# Editing a nanobody against a bacterial cupin domain-containing protein

Target sequence: MADARVAPDNTPSMDLRGIPFQPTRHHGVAIHFYYSDRERGHAAVMIKMAPGSSYPRHRHKGAEELLILQGGYRDELGEHRAGEFVRYEDGSTHHPVALPGEDCVFFAIAQEGIELL

Starting nanobody: QVQLQESGGGLVQAGGSLRLSCAASERIDYFFDMGWFRQGPGKEREFAAAIDLINDSTYYADSVKGRFTISRDNDKNTVYLQMNSLKPDDTAVYYCAASDAPYGKGISRESNYNYWGQGTQVTVSS

Modelled complex:
């Protein structure tokens, strides 16, 4: 008997349940800060959005870059799903709405913050 | 609809103390920053103090450092500004402000804040 199935499992494993998300006043939207510079608005965060929830329309100050880890959201550029990298340029605006199904979870780096509209 | 209500202003002699309160109509641990701005006679509104509600870091304008202390009480949904060693130049209308943007434009900038109180007058006589 050959046990060819003993190869290591190299699939990345991420337990998003362990992230200490804090709720926000926007229903269904929670956040965890890895880094925050409150003077400049520079931050690295994990954001979780329940299906169908949305974040207010906002303008990006400096670039914001994100990687979607679970689920997805829709905005004016289209639908964005797990595995997708998205970059928003300085001055761009959008109104993201989480897709049906799983919670939308993404990691983001914001360079100079956002302005709620 | 978020409402912020300042109280504790009044007339005080130079060298005296006052404590301002800012009561929010909902839980303050849903905001990211809260702070105080002030506008003296004939002046532009300027930053005085702020608190990062995630980690309790505090920030002060140079003109008030060492004299003013900002703090919070989540159970009362209130932020306080303790003002000691008051000077006539501290005379102003003091405004409470709050932000629900997770990474805004900078904690000392007016544009960081999207909720504002109506203000409370502080007058410091010589």
């Amino acid at each position: 008997m050959a046990d060819a199935r003993v190869a290591p499992d190299n699939t990345p494993s991420m337990d998003l349940r362990g992230i200490p998300f804090q709720p926000t006043r926007h229903h269904g939207v929670a956040i965890h800060f890895y880094y925050s510079d409150r003077e400049r608005g520079h931050a690295a965060v994990m954001i979780k959005m329940a299906p169908g929830s949305s974040y207010p329309r906002h303008r990006h100050k400096g670039a914001e870059e994100l990687l979607i880890l679970q689920g997805g959201y829709r905005d004016e550029l289209g639908e964005h799903r797990a595995g997708e990298f998205v970059r928003y340029e300085d001055g761009s605006t959008h109104h993201p709405v989480a897709l049906p199904g799983e919670d939308c979870v993404f990691f983001a780096i914001a360079q100079e913050g956002i302005e709620l509209l | 609809q978020v409402q912020l209500q300042e109280s504790g202003g009044g007339l005080v002699q130079a060298g005296g103390s006052l404590r301002l309160s800012c009561a929010a109509s909902e839980r303050i641990d849903y905001f990211f920053d809260m702070g105080w701005f002030r506008q003296g006679p004939g002046k532009e509104r300027e930053f005085a103090a702020a608190i990062d509600l995630i980690n309790d870091s505090t920030y002060y304008a140079d003109s008030v450092k060492g004299r003013f202390t900002i703090s919070r009480d989540n159970d009362k949904n209130t932020v306080y500004l303790q003002m000691n060693s008051l000077k006539p130049d501290d005379t102003a209308v003091y405004y409470c402000a709050a932000s629900d943007a997770p990474y805004g434009k900078g904690i000392s900038r007016e544009s960081n804040y999207n909720y504002w109180g109506q203000g409370t007058q502080v007058t410091v006589s010589s």

The site on this cupin protein combines nonpolar strand residues (Ile31, Phe33, Ala43, Val45, Ala110, Ile114) with Glu64 and the charged loop residues Arg25, Arg38 and Glu39. The nanobody meets it with all three binding loops, CDR1, CDR2 and CDR3. Numbering is sequential along each chain, without an antibody scheme.

Every structure here is modelled, and every binding outcome is a prediction drawn from it rather than a measurement. Each mutant is made from the best design so far and compared with it.

1. What does Y103K do in CDR3? Predicted binding is far weaker, and the edit is dropped. The binder's Tyr103 rests against target Ala43, Val45, Ala110, Gly113 and Ile114 and hydrogen-bonds to Glu64. The lysine mutant cannot be placed reliably, so its contacts are unknown. A flexible, charged chain probably suits this largely nonpolar pocket poorly, even with a glutamate nearby.

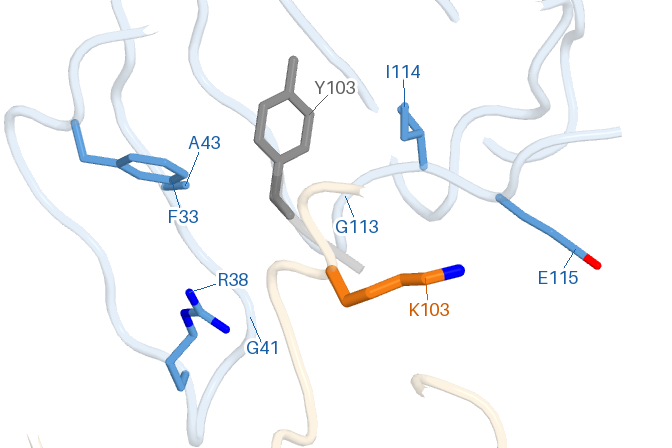
Y103K, with the old side chain in gray, the new one in orange, and target residues including Ala43, Gly113 and Ile114 in blue. Dashes in these pictures mark polar contacts in a single prediction; only those that persist from model to model count as bonds in the text.

2. How does Y30E+Y103W fare? It ranks worse, so neither edit stays. In CDR1, Glu30 keeps the tyrosine's contact with target Arg25 but loses Pro23 and Thr24. Trp103 reaches target Ile31 and Ile47 but gives up the hydrogen bond to Glu64. Either edit could be responsible.

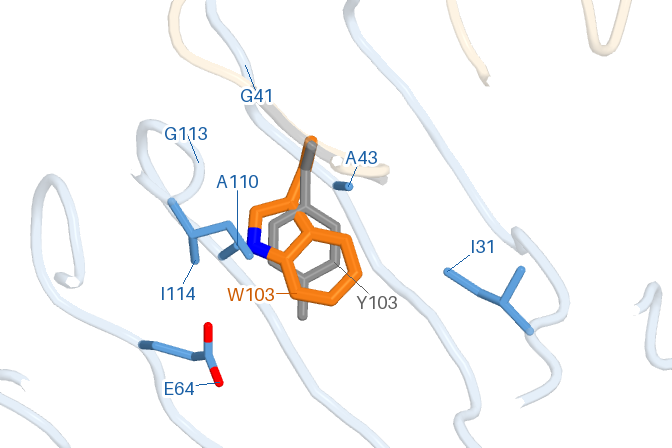
Y103W among target residues including Ile31, Ala43, Glu64 and Ile114.

3. What follows from I107H in CDR3? Computed binding goes up, and this becomes the best design so far. Ile107 lies against target Arg38 and shares a backbone hydrogen bond with it. His107 still touches Arg38, but now also packs against target Glu39 and hydrogen-bonds to it. A polar ring plausibly suits this charged loop better than a hydrocarbon does, although CDR1 contacts shift too.

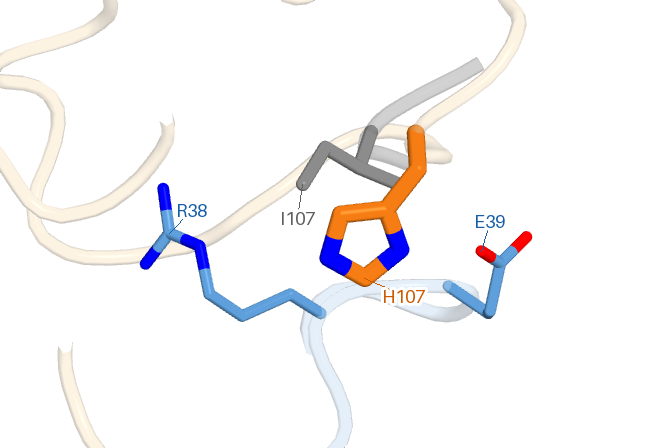
I107H beside target Arg38 and Glu39.

4. What is the effect of Y103L? Predicted affinity decreases, and Tyr103 stays. Leucine touches target Val45 and Ile114 but loses Ala43, Ala110, Gly113 and the hydrogen bond to Glu64. Binder Gly104 and Lys105 also lose backbone bonds to the target. Being nonpolar is apparently not enough to fit this pocket.

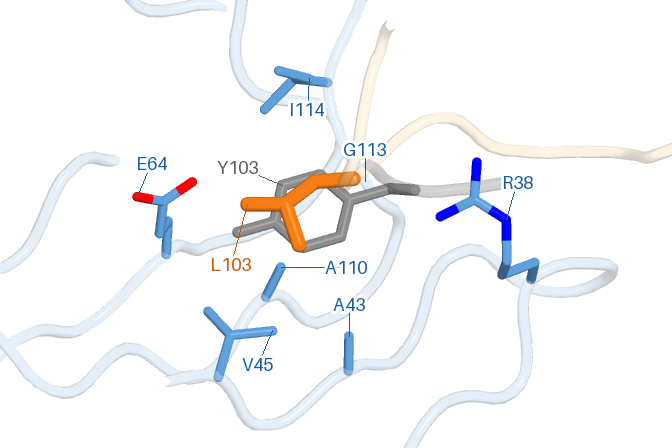
Y103L with target residues including Val45, Glu64 and Ile114.

5. How does Y103N compare? It is far inferior by the score and is discarded. Of the tyrosine's target partners, asparagine keeps only Gly113. Its amide can form hydrogen bonds, but seems too short to reach target Glu64 or fill the space the ring occupies.

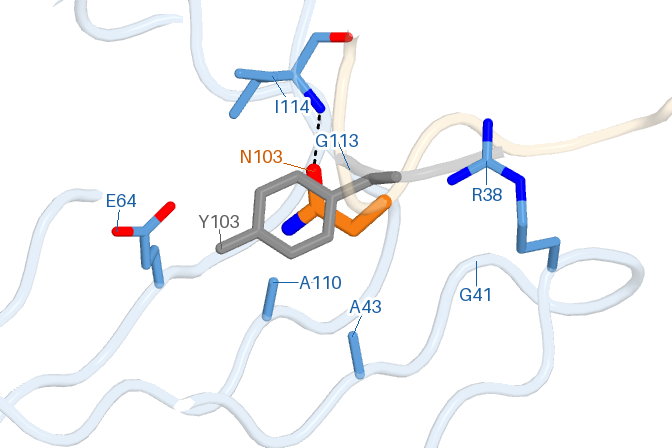
Y103N with target residues including Ala43, Glu64 and Gly113.

6. What happens with P102I in CDR3? The mutant ranks better, and the edit joins I107H in the best design so far. Ile102 keeps the proline's contact with target Tyr55 and its backbone hydrogen bond to Arg38, while adding contact with Ile31. The branched side chain probably covers this nonpolar surface more fully.

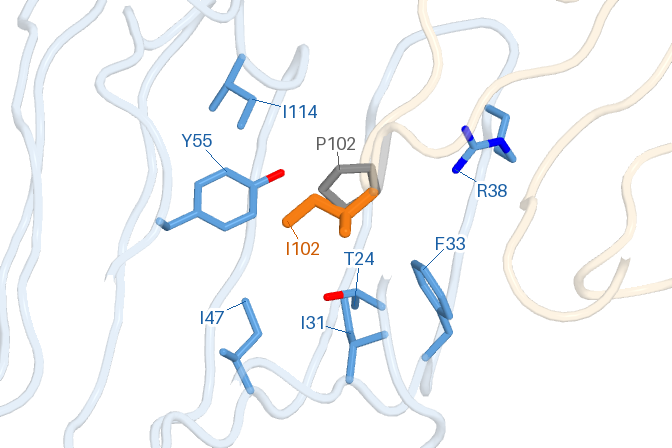
P102I with target residues including Ile31, Arg38 and Tyr55.

7. What does Y59Q+G104P do? Computed binding goes down sharply, and both edits are dropped. Binder position 59 only grazes target Glu39 with either side chain. Pro104 leans on target Arg38 but lacks the glycine's backbone bond to Gly41, while binder Ala101 and Ile102 lose their bonds to Arg38. Proline may distort the loop, though this pair alone cannot assign the blame.

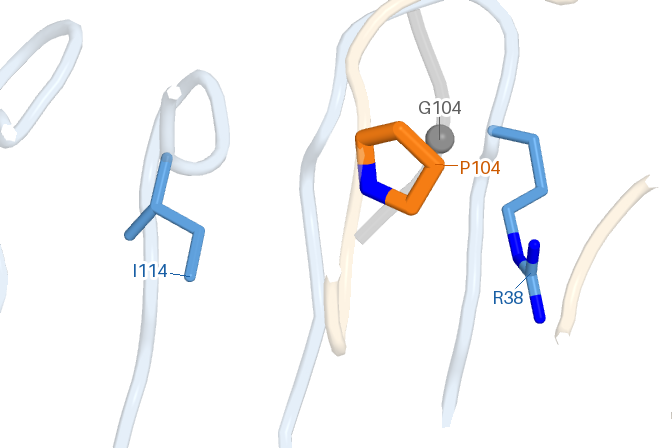
G104P near target Arg38 and Ile114.

8. How does Y30F in CDR1 turn out? Predicted binding is about the same, so Tyr30 remains. Phenylalanine sits against target Pro23 and Arg25 just as tyrosine does, which suggests that the hydroxyl adds little here.

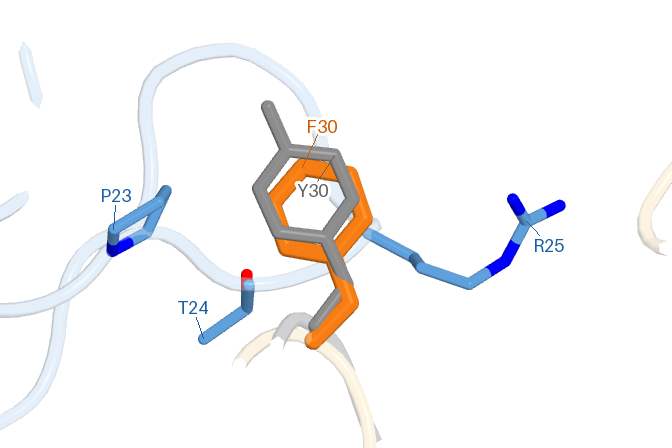
Y30F beside target Pro23, Thr24 and Arg25.

9. What comes of F32S+G104Y? It ranks far worse and is set aside. In CDR1, Ser32 trades the phenylalanine's packing against target Ile31, Phe33 and Arg38 for a hydrogen bond to Arg38. Tyr104 loses the backbone bond to target Gly41 and makes only glancing contacts. Binder Ile102, Lys105 and His107 lose backbone bonds as well. Lost packing at 32, added bulk at 104, or both could explain the fall.

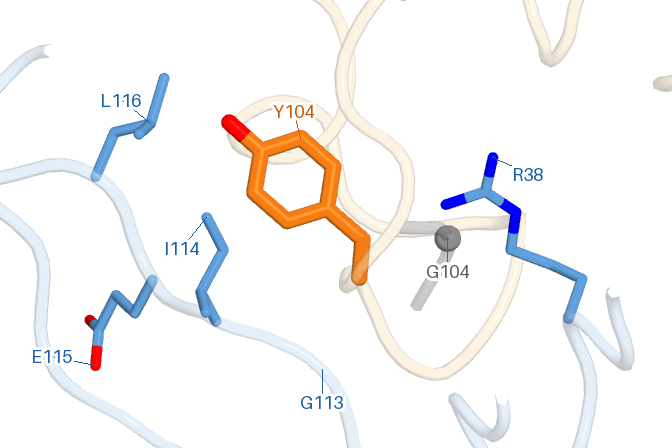
G104Y with target residues including Arg38, Gly113 and Ile114.

10. What does G104P do alone? Predicted affinity decreases steeply, and Gly104 stays. Proline again touches target Arg38 in place of the bond to Gly41. The backbone bonds from binder Lys105 to target Arg38 and from binder His107 to target Glu39 also disappear. Proline has no backbone NH and restricts the chain's angles, so it probably disturbs how CDR3 follows the target. This edit could account for the result of mutant 7 by itself.

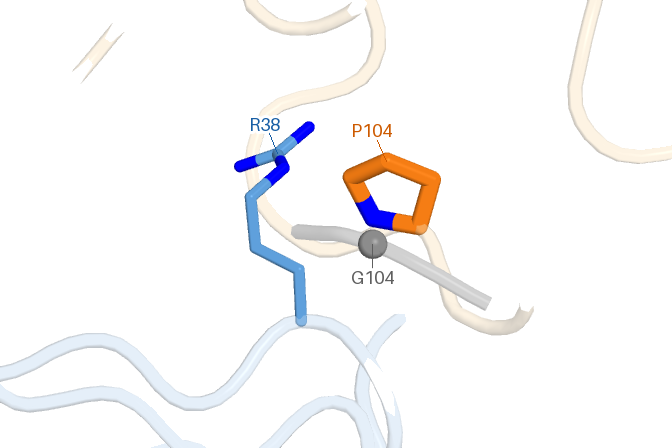
G104P beside target Arg38.

11. What is the result of F32N? Predicted binding is much weaker, so Phe32 is retained. The ring packs against target Ile31, Phe33 and Arg38, whereas asparagine only brushes the last two. Binder Ala101 and Ile102 also lose their backbone bonds to target Arg38. The ring seems to cover a nonpolar patch and may help position that arginine for CDR3.

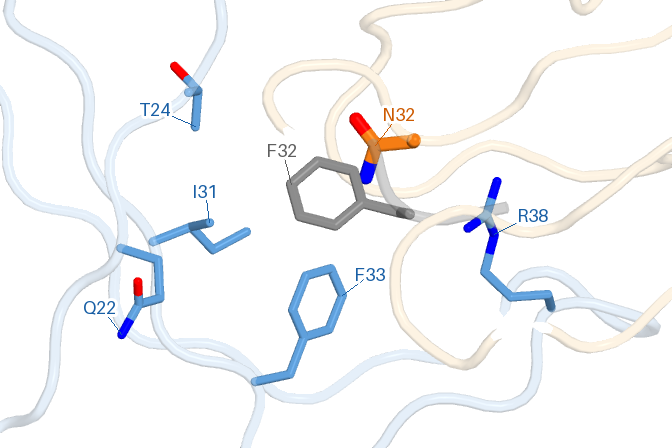
F32N with target residues including Ile31, Phe33 and Arg38.

12. How does S57N in CDR2 fare? It ranks about level and is not carried forward. Neither serine nor asparagine makes lasting contact with the target, which fits the unchanged result. Elsewhere, binder Tyr30 gains contact with target Thr24, and binder Glu26 loses its salt bridge to target Arg25.

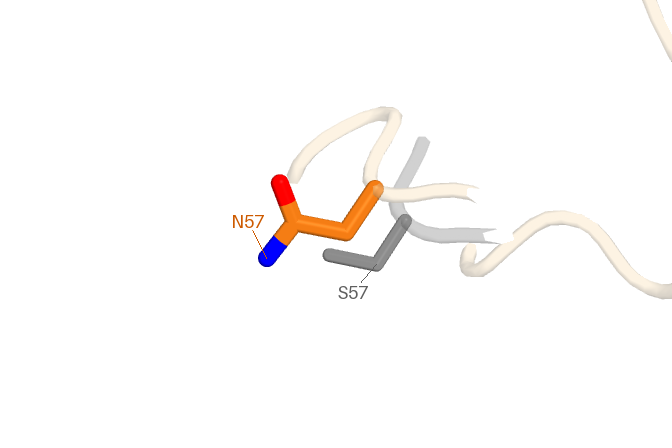
S57N, with no target residue close enough to be drawn.

13. What happens with G104N? Computed binding holds roughly steady, and Gly104 remains. Asn104 only skims the target, and both its backbone bond to Gly41 and that of binder Lys105 to Arg38 are lost. New packing of Lys105 against target Arg40 and Gly41, and of binder Ile54 against target Ser36, may compensate. Those bonds therefore look dispensable, and proline's penalty more likely reflects its constraint on the loop.

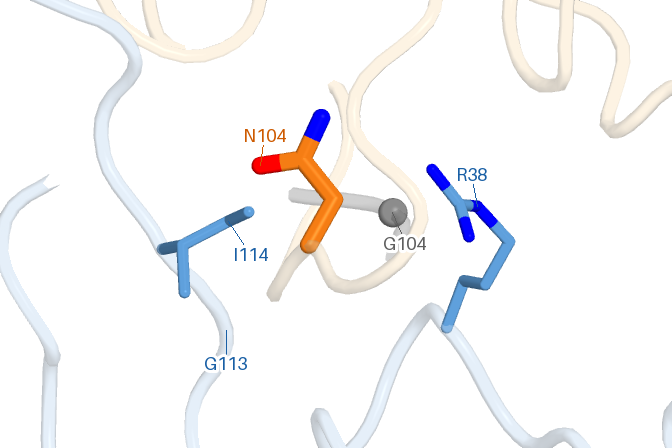
G104N near target Arg38, Gly113 and Ile114.

14. Where does F32N+Y103W stand? By the score it is far inferior, and neither edit is kept. Trp103 spreads widely, adding target contacts that include Ile31, Phe33, Val45 and Ile47, but makes no hydrogen bond to Glu64. Asn32 keeps only target Arg38, and binder Ala101, Ile102 and Gly104 lose backbone bonds. F32N is already very costly alone, and the larger ring does not rescue it.

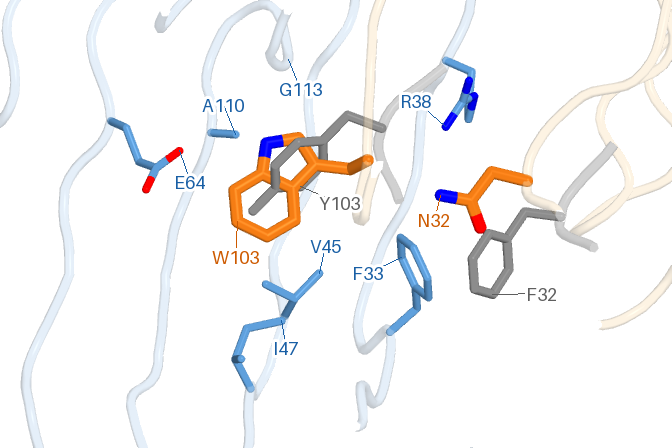
F32N+Y103W with target residues including Phe33, Arg38, Val45 and Glu64.

15. What does Y59Q+Y115R do? Predicted affinity increases, and both edits are kept. Gln59, like the tyrosine, hardly reaches target Glu39. In CDR3, Arg115 replaces a faint contact with target Arg25 by a like charge close to it, so the edited residues' own contacts do not explain the gain. Elsewhere, binder Tyr30 and Ile102 gain packing against target Thr24, and binder Phe32 against target Gln22. Binder Glu26 loses its salt bridge to target Arg25, and His107 its contact with target Arg38. The interface may settle differently, but neither edit can be credited alone.

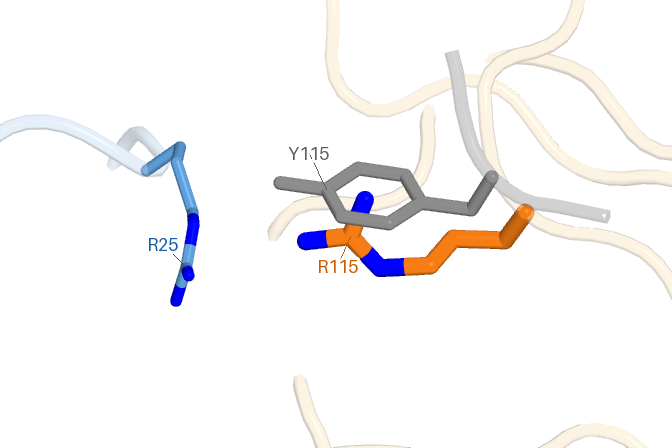
Y115R beside target Arg25.

The best design overall is mutant 15, which carries Y59Q+P102I+I107H+Y115R. It ranks far better than the start, and its interface is predicted with confidence.

Final nanobody: QVQLQESGGGLVQAGGSLRLSCAASERIDYFFDMGWFRQGPGKEREFAAAIDLINDSTQYADSVKGRFTISRDNDKNTVYLQMNSLKPDDTAVYYCAASDAIYGKGHSRESNYNRWGQGTQVTVSS

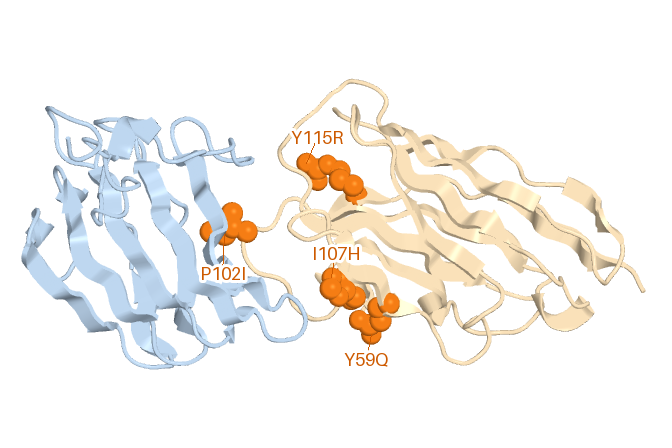
The final complex, with the target in pale blue, the binder in pale orange, and side chains that differ from the start as orange spheres.

Against this target, the predictions favor aromatic anchors at binder positions 32 and 103: phenylalanine against target Phe33, and tyrosine in the pocket of target Ala43, Ala110, Gly113 and Ile114. The tyrosine's hydrogen bond to target Glu64 is absent from the final model, so its shape may matter more than that bond. They also favor a branched nonpolar residue at 102, against target Ile31 and Tyr55, and a hydrogen-bonding histidine at 107, beside target Glu39. Gln59 and Arg115 are favored as a pair, for unclear reasons.

Binder Asp33 and Asp100 form salt bridges with target Arg38 and Arg25, respectively, though no mutant tests them. Position 30 tolerates phenylalanine, and positions 57 and 104 tolerate asparagine. The predictions argue against small polar residues at 32, against lysine, leucine or asparagine at 103, and against proline at 104, where the CDR3 backbone runs along the target from Arg38 to Gly41. Tryptophan at 103 and tyrosine at 104 appear only in pairs that rank worse, so their separate effects remain unknown.